The binder covered a mixed surface of inorganic pyrophosphatase, formed mainly by strands and loops, where exposed aromatic, proline and isoleucine side chains lay beside several acidic residues. It was a 63-residue minibinder with two helices, both of which reached the target.

Target sequence: MTCIVEIPKGSRNKYEYDPEIGAIKLDRFISASVVYPTDYGYVPETLAPDGDPLDVLVCVSEPTFPGCFVVAKAVGLFKMSDEKGSDDHVVCVPCEDPGWNSLEDVDDLPAQLRAEIGHFFTVYKDLDPDRHSEVEGWAGRDAAREAIQKARQAYRDDKSD

Starting binder: QSKQSKRSKRRRIRILLMGLIYLRMFIRRYREEGGEMSEEERQRLLRKIAQAVRSIEYFLSLQ

Computed backbone of the complex, before any changes:
């Protein structure tokens, strides 16, 4: 599948486009002392239950950049929720990166990386009033593939409406 | 369209503008620091610039 990177690995700032000034503004910092443990982005032409495209975490050794496309394969599903409901993230690896492309399923992800992903999403909203997230655990490649298929179908159905 | 469509359009513009900011930073680094880089570092930066250009072109092709 093709992914679009939005926030590169190691980032802490959240930026936003302000249409009134026609420029990027700093929206806010991640208030906790954590950084994104992977590249973060989405799958084009998908619709998740929250009304946004399906979220992805792309395992990389070095950060890419916003707008970078990556041909990746799903290896797991990171299950979580927030105040608005389900907020699962597909975890994937670049198909053409020999440092990562031998991974096939969630158990192949390094234990430290799984812990960092879990920790990041547990704490990244903690200093924000009235916001929270809850980590629910991990599922494997088949669950990730089902989530992708469902989000692609939801996008097609919405586009036809 | 919908509020969802407006939010999606803003997200696309944000990603495009951030990608252009990064491309500009890569080009500036090449111009200003290239003489102090090893050849391997310079080629790595040139490949990153080329990938950023290709990624912007692909991103603009999505609707």
């Amino acid at each position: 599948m093709t992914c679009i990177v939005e926030i590169p690995k190691g980032s802490r700032n959240k930026y936003e486009y302000d249409p009134e000034i026609g420029a990027i503004k700093l929206d806010r910092f991640i208030s906790a002392s954590v950084v994104y443990p992977t590249d973060y982005g989405y799958v084009p032409e998908t619709l998740a239950p929250d009304g946004d495209p399906l979220d992805v975490l792309v395992c990389v050794s070095e950060p890419t950049f916003p707008g970078c496309f990556v041909v990746a394969k799903a290896v797991g599903l990171f299950k979580m929720s927030d105040e608005k409901g389900s907020d699962d993230h597909v975890v994937c690896v670049p198909c053409e990166d020999p440092g990562w492309n031998s991974l096939e399923d969630v158990d192949d992800l390094p234990a430290q990386l799984r812990a960092e992903i879990g920790h990041f999403f547990t704490v990244y909203k903690d200093l924000d009033p009235d916001r929270h997230s809850e980590v629910e655990g991990w599922a494997g490649r088949d669950a990730a593939r089902e989530a992708i298929q469902k989000a692609r179908q939801a996008y097609r159905d919405d586009k036809s409406d | 369209q919908s509020k969802q469509s407006k939010r999606s359009k803003r997200r696309r513009i944000r990603i495009l503008l951030m990608g252009l900011i990064y491309l500009r930073m890569f080009i500036r680094r090449y111009r200003e620091e290239g003489g102090e880089m090893s050849e391997e570092e310079r080629q790595r930066l040139l490949r990153k610039i080329a990938q950023a250009v290709r990624s912007i072109e692909y991103f603009l092709s999505l609707q």

The first helix offered arginines to target Glu6, Glu16 and Asp52, and hydrophobic side chains to target Tyr17, Ile24, Phe65 and Pro66. The second lay across target Phe65, Phe69 and Ile4. All structures and outcomes here were predicted by computation, and none was checked in the laboratory. Each mutant carried replacements in the binder and was made from, and compared with, the incumbent, meaning the best design up to that point.

## Mutant 1: Q4A+S8D

In the first helix, Gln4 rested on target Gly51 and hydrogen-bonded to its backbone, while Ser8 had no lasting partner. With alanine and aspartate in their places, predicted binding was weaker. The complex could not be modelled reliably. Alanine cannot make the side-chain hydrogen bond, but either replacement could have been responsible.

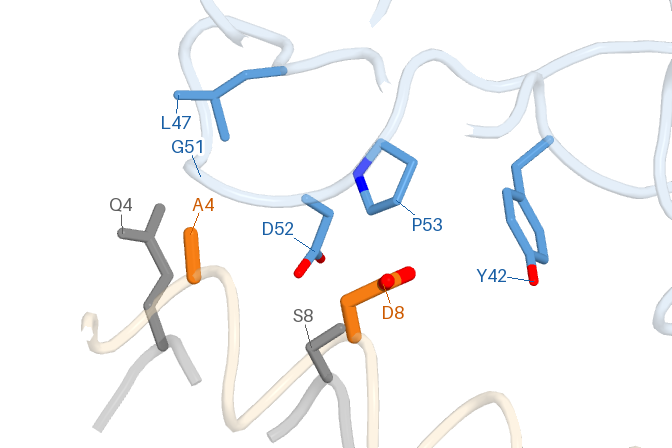
Q4A+S8D overlaid on the incumbent's pose, with old side chains in gray, new ones in orange, and target Tyr42, Leu47, Gly51, Asp52 and Pro53 in blue. The close-ups each come from a single predicted structure, whose polar contacts are dashed; the discussion ignores those that don't recur across predictions.

## Mutant 2: M18I+K48R

Isoleucine replaced Met18, which lay against target Tyr15, Ile24 and Pro66, and arginine replaced Lys48, which grazed target Phe65 from the second helix. The mutant came out far behind in the prediction, without a dependable binding mode. A shorter, branched isoleucine may not reach where flexible methionine did, although its effect was not isolated.

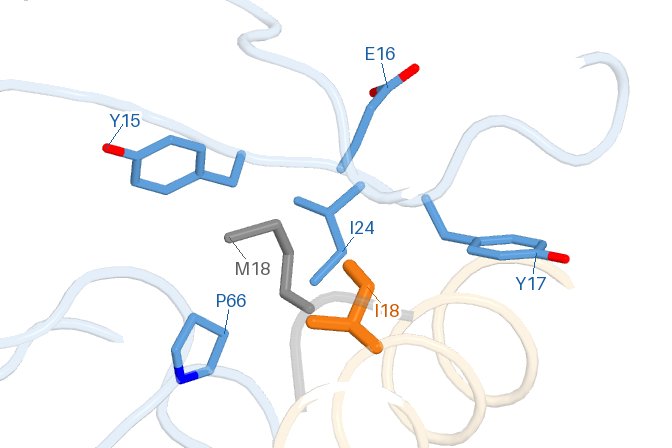
M18I among target Tyr15, Glu16, Tyr17, Ile24 and Pro66.

## Mutant 3: S8D

Ser8, which made no persistent contact, was changed to aspartate on its own. Predicted affinity fell, so this replacement was unfavorable in the starting design even without Q4A. No trustworthy structure was available to show why.

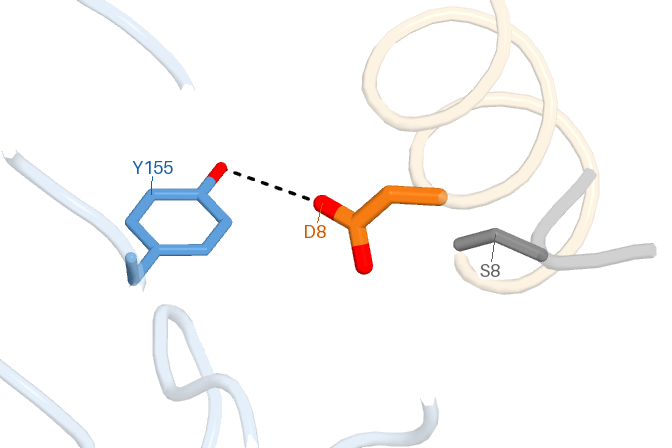
S8D beside target Tyr155.

## Mutant 4: S5E+L17P

Ser5, without a regular partner, became glutamate, and Leu17, which leaned on target Tyr17 and Ile24, became proline. This mutant was predicted to bind far worse, and its placement was uncertain. Proline was the likelier cause, since it lacks the backbone amide hydrogen needed within a helix and could have distorted this central stretch.

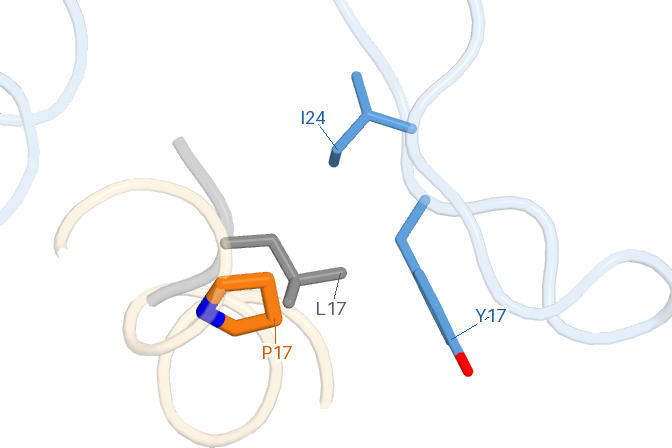
L17P superimposed on the incumbent's pose, near target Tyr17 and Ile24.

## Mutant 5: Y22F

Tyr22, in the first helix, sat against target Phe65 and Pro66, and phenylalanine removed only its hydroxyl. Predicted affinity was much lower, and no convincing pose emerged. The hydroxyl appeared to matter, but the starting contacts included no hydrogen bond from it to the target and did not explain the loss.

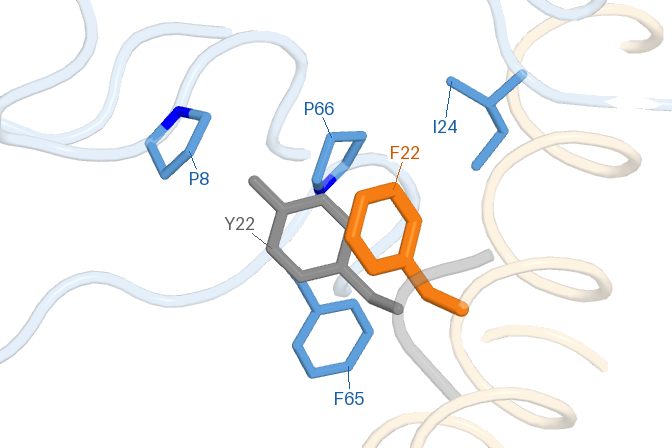
Y22F with target Pro8, Ile24, Phe65 and Pro66.

## Mutant 6: Y22F+K48R

The same replacement of Tyr22, over target Phe65 and Pro66, was paired with arginine in place of Lys48, at the fringe of target Phe65. Predicted binding was again far weaker, with no reliable complex. Y22F alone had been enough for such a loss, and K48R did not rescue it.

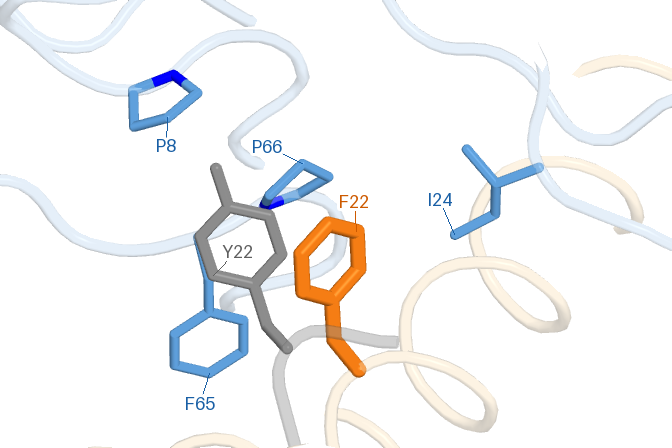
The Y22F site of the double mutant, with target Pro8, Ile24, Phe65 and Pro66.

## Mutant 7: K3G

Glycine replaced Lys3, which had no stable contact at the start of the first helix. Predicted affinity was essentially unchanged, and the starting design remained the incumbent. Gly3 found no partner either, suggesting that this side chain contributed little.

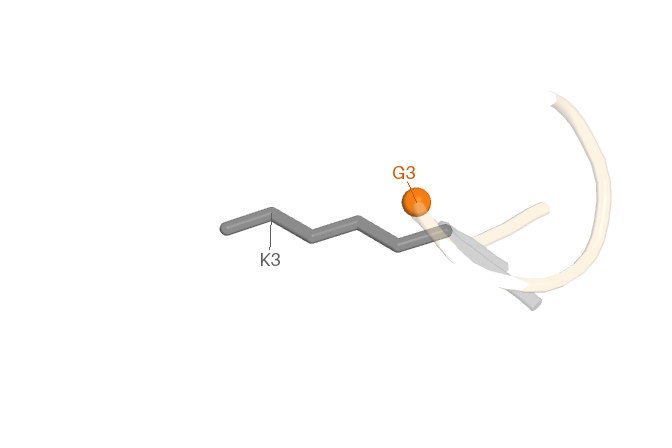
K3G, with no target residue near enough to be drawn.

## Mutant 8: K9R+R10A+I13E+M18I

These replacements all lay in the first helix. Lys9 had no steady partner, Arg10 touched target Pro19, Ile13 touched target Tyr17, and Met18 met target Tyr15, Ile24 and Pro66. Predicted affinity fell sharply, and the binder could not be placed with confidence. A second large loss involving M18I cast suspicion on it, though shortening Arg10 or putting a charge at position 13 could also have cost packing.

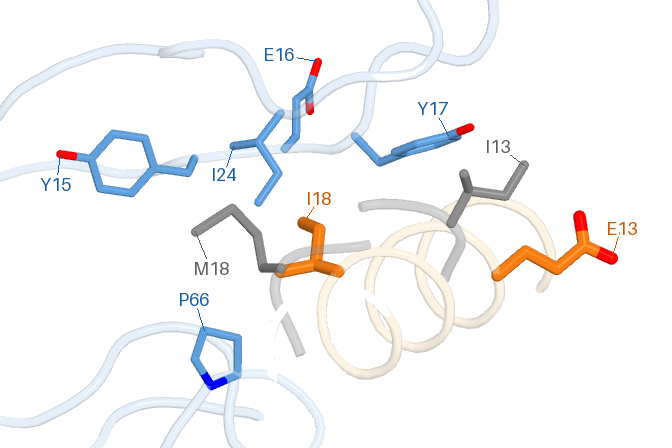
M18I+I13E facing target Tyr15, Glu16, Tyr17, Ile24 and Pro66.

## Mutant 9: F59I

Phe59, late in the second helix, rested on target Ile4 and was changed to isoleucine. The mutant was predicted to bind better and became the incumbent.

Ile59 kept that contact, while distant ones shifted. Binder Ser2 gained a hydrogen bond to target Asp158, and binder Gln4 and Arg11 reached target Leu47 and Pro53, respectively. Binder Ile13 left target Tyr17, and target Glu6 lost its packing with binder Arg11 and its salt bridge with binder Arg14. The smaller hydrophobic side chain may have let the whole binder settle differently.

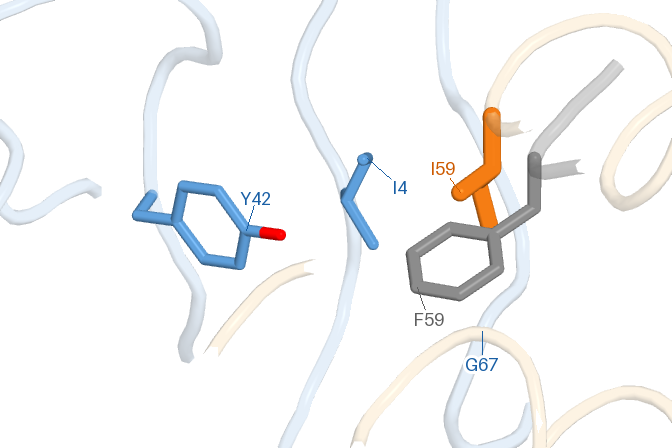
F59I next to target Ile4, Tyr42 and Gly67.

## Mutant 10: R14L+Y22W

Leucine replaced Arg14, which formed a salt bridge with target Glu16 but also lay near the positive charge of target Lys14. Tryptophan replaced Tyr22, then touching target Ile24, Phe65 and Pro66. The pair came out behind in the prediction. Leu14 lay against target Tyr15, Glu16 and Ile24, while Trp22 retained only target Phe65 and Pro66. The new packing may not have repaid the lost salt bridge, or the larger ring may have fitted less well.

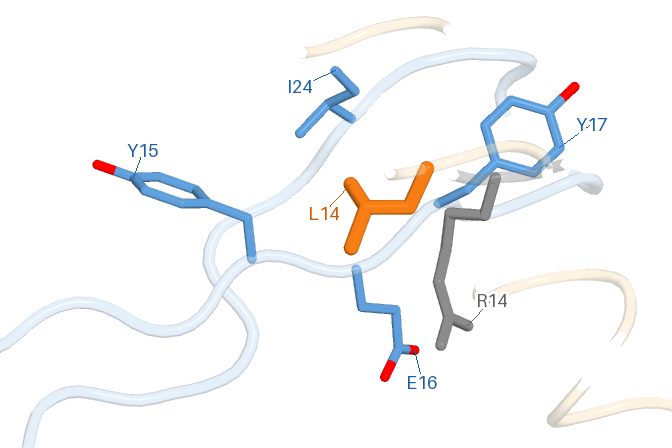
R14L alongside target Tyr15, Glu16, Tyr17 and Ile24.

## Mutant 11: Q4A+L17I

Gln4, now against target Leu47 and Gly51 without its original hydrogen bond, became alanine, and Leu17, on target Tyr17, became isoleucine. Predicted binding was stronger, and both replacements were carried forward. Each new residue kept its predecessor's partners, while binder Tyr22 lost touch with target Ile24. A methyl group seemed sufficient at position 4, but the contacts neither explained the gain nor assigned it to one replacement.

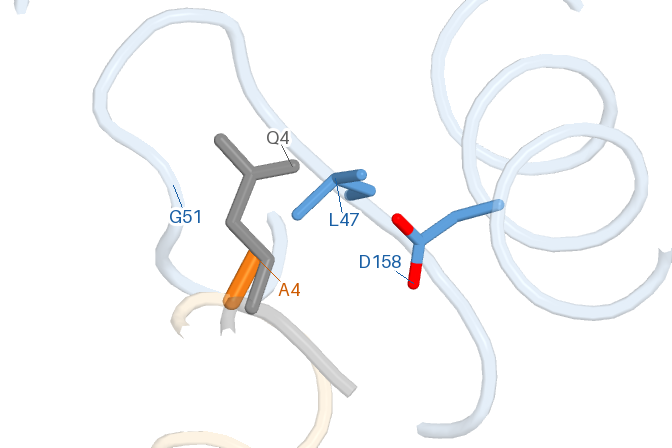
Q4A near target Leu47, Gly51 and Asp158.

## Mutant 12: S5G+R11Y+Q51K+A52V

In the first helix, Ser5 brushed target Asp158, and Arg11 formed salt bridges with target Glu6 and Asp55 while lying against target Tyr42 and Pro53. In the second, Gln51 covered target Phe65, Cys68 and Phe69, hydrogen-bonding to the backbone of the last, and Ala52 met target Phe65. With all four replaced, predicted affinity was far lower and the pose was unresolved. Removing a positive charge from between two carboxylates was a plausible cause, though not the only candidate.

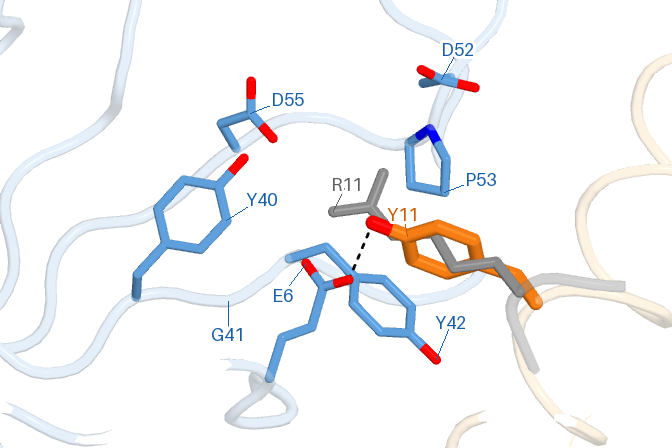
R11Y amid target residues including Glu6, Tyr42, Asp52, Pro53 and Asp55.

## Mutant 13: Q51L+A52V

Leucine replaced Gln51, the partner of target Phe65, Cys68 and Phe69, and valine again replaced Ala52, on target Phe65. The mutant was predicted to bind much worse and gave no credible arrangement. It shared A52V with the preceding mutant, hinting that valine crowded the target's ring, although the glutamine's hydrogen bond was also removed in both.

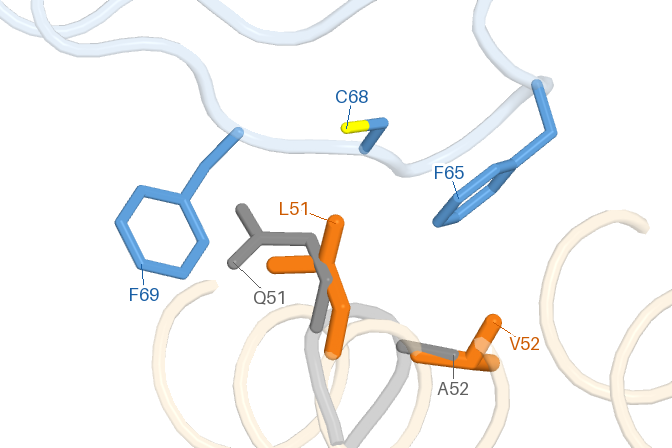
Q51L+A52V over target Phe65, Cys68 and Phe69.

## Mutant 14: S55D+I59L

Ser55 touched target Cys68 and hydrogen-bonded to the backbone of target Phe69, while Ile59 contacted target Ile4 and Gly67. When they became aspartate and leucine, predicted affinity fell steeply. No pose could be trusted, but burying a carboxylate against the target's strand would probably be costly. A contribution from I59L could not be excluded.

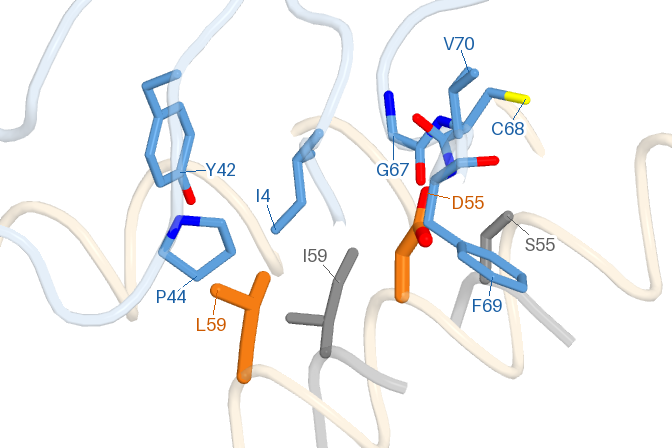
S55D+I59L laid onto the incumbent's pose, with target residues including Ile4, Gly67, Cys68 and Phe69.

## Mutant 15: R7N+G19H

Asparagine replaced Arg7, which formed a salt bridge with target Asp52 and hydrogen bonds to the backbone of target Asp50 and Gly51. Histidine replaced Gly19, which skimmed target Pro66 and Gly67. Predicted binding was much weaker, and the geometry was uncertain. Asparagine lacks the reach and charge that suited this acidic loop, and histidine may have found too little room.

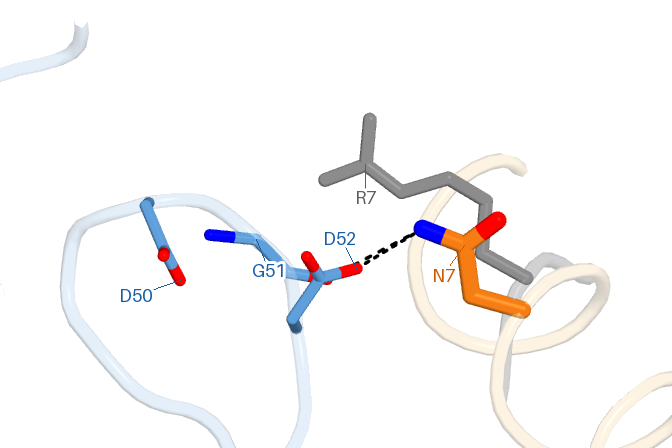
R7N at target Asp50, Gly51 and Asp52.

## Mutant 16: I15L+Q51R

Ile15, against target Ile4, Glu6, Pro66 and Gly67, became leucine, and Gln51, on target Phe65, Cys68 and Phe69, became arginine. Predicted affinity was lower.

Leu15 exchanged target Ile4 for target Tyr42. Arg51 kept the backbone hydrogen bond to target Phe69 and added a salt bridge with target Glu96, but no longer packed against that phenylalanine. Salt bridges from the first helix also rearranged. The added charge pairs may have been worth less than the packing they displaced.

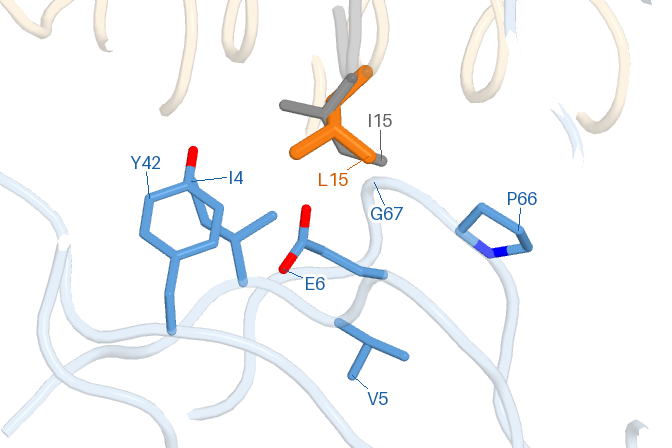
I15L surrounded by target Ile4, Val5, Glu6, Tyr42, Pro66 and Gly67.

## Mutant 17: S5E+S8D+K48R+Q51L

Three of the replaced residues made only glancing contacts: Ser5 with target Asp158, Ser8 with target Pro53 and Tyr155, and Lys48 with target Phe65. Gln51 held its packing and its hydrogen bond at target Phe69. The combination came out ahead in the prediction and became the incumbent.

Glu5 lay against target Lys159, and Asp8 met target Tyr155 and hydrogen-bonded to the backbone of target Glu45. Arg48 bonded to the backbone of target Thr64, while Leu51 gave up the hydrogen bond but still covered target Phe65, Cys68 and Phe69, a patch suited to a nonpolar side chain. Binder Ala4 also engaged target Tyr155 and Asp158, so a closer hold on the target's C-terminal segment may have helped.

All four replacements had appeared in losing mutants, S8D even alone, so their effects may have depended on the surrounding sequence. Their acceptance here also pointed toward M18I, L17P and A52V as causes of the earlier losses.

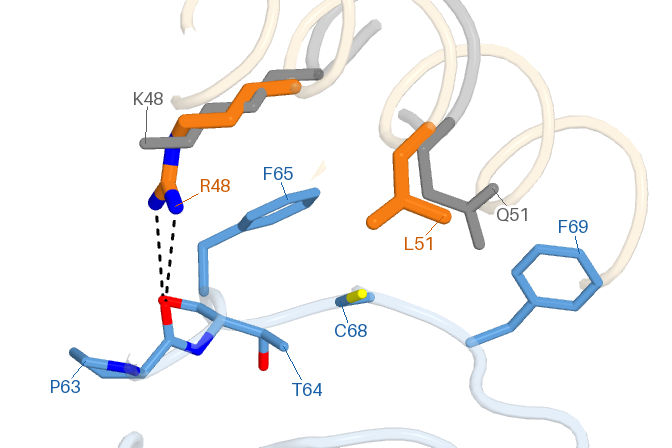
Q51L+K48R with target Pro63, Thr64, Phe65, Cys68 and Phe69.

## Mutant 18: R12I+I21R

Isoleucine replaced Arg12, which lightly touched target Tyr42 and Glu45, and arginine replaced Ile21, which rested on target Ile24. The mutant was predicted to bind far worse. Ile12 merely grazed target Tyr42, and Arg21 scarcely met target Ile24. Binder Arg14 switched from target Glu16 to Glu6, and binder Ile15 left target Ile4. Disrupting the hydrophobic pairing at position 21 may have shifted the helix, though R12I could have contributed.

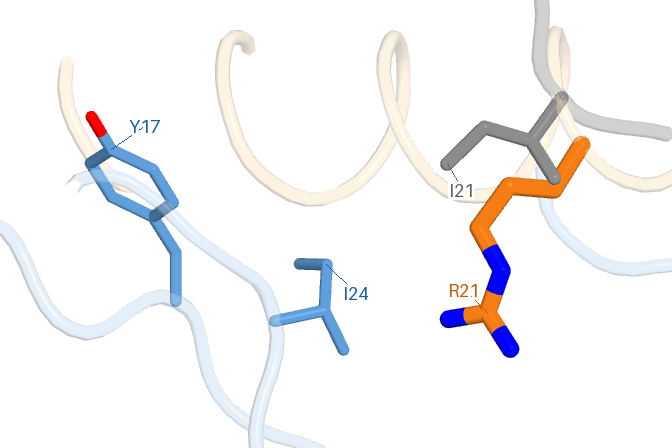
I21R beside target Tyr17 and Ile24.

## Mutant 19: E5Q+L62F

Glu5, against target Lys159, became glutamine, and Leu62, on target Pro44 from the binder's C-terminal tail, became phenylalanine. Predicted affinity rose, and both replacements were kept. Gln5 moved onto target Tyr155, and Phe62 spanned target Pro44 and Glu45, while binder Ile59 lost contact with target Ile4. The broader ring may have covered the loop better, and a neutral amide may have suited the neighborhood of target Asp158, but the two effects were not separated.

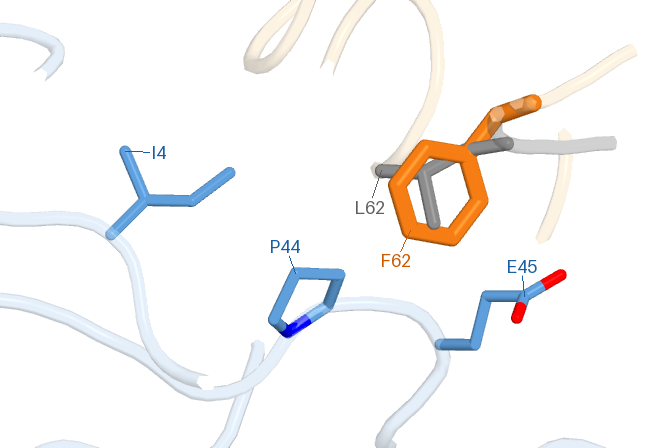
L62F near target Ile4, Pro44 and Glu45.

## The resulting design

Mutant 19 was the best design overall and was predicted to bind far better than the starting binder, from which it differed by Q4A+S5Q+S8D+L17I+K48R+Q51L+F59I+L62F.

Final binder: QSKAQKRDKRRRIRILIMGLIYLRMFIRRYREEGGEMSEEERQRLLRRIALAVRSIEYILSFQ

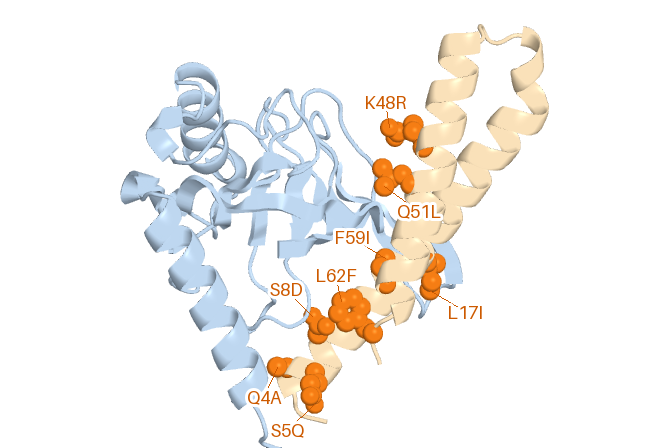
The final complex, with the target in pale blue, the binder in pale orange and side chains that differ from the start as orange spheres.

## What the predictions favored

The predictions favored a hydrophobic core over target Ile4, Tyr17, Ile24, Phe65, Pro66 and Phe69. The binder's first helix supplied isoleucines at 15, 17 and 21, a flexible Met18, and the rings of Tyr22 and Phe26. Its second supplied Leu51 and Tyr58, with a small Ala52 and a small, hydrogen-bonding Ser55 between them. Isoleucine was preferred to phenylalanine at 59, the only gain traced to a single replacement.

Beside this core, the favored designs kept long, positive side chains, with binder Arg7, Arg11 and Arg14 paired with target Asp52, Glu6 and Glu16, respectively. At the edges, binder Ala4, Gln5 and Asp8 gathered around target Tyr155, binder Arg48 bonded to the backbone of target Pro63 and Thr64, and binder Phe62 covered target Pro44 and Glu45. These edge residues were favored only as parts of combinations.

The clearest change to avoid was removal of the binder's Tyr22 hydroxyl. Less directly, mutants with several replacements argued against losing the three paired arginines, shortening Met18, putting proline within the first helix, enlarging Gly19 or Ala52, and placing a charge at binder position 21 or 55.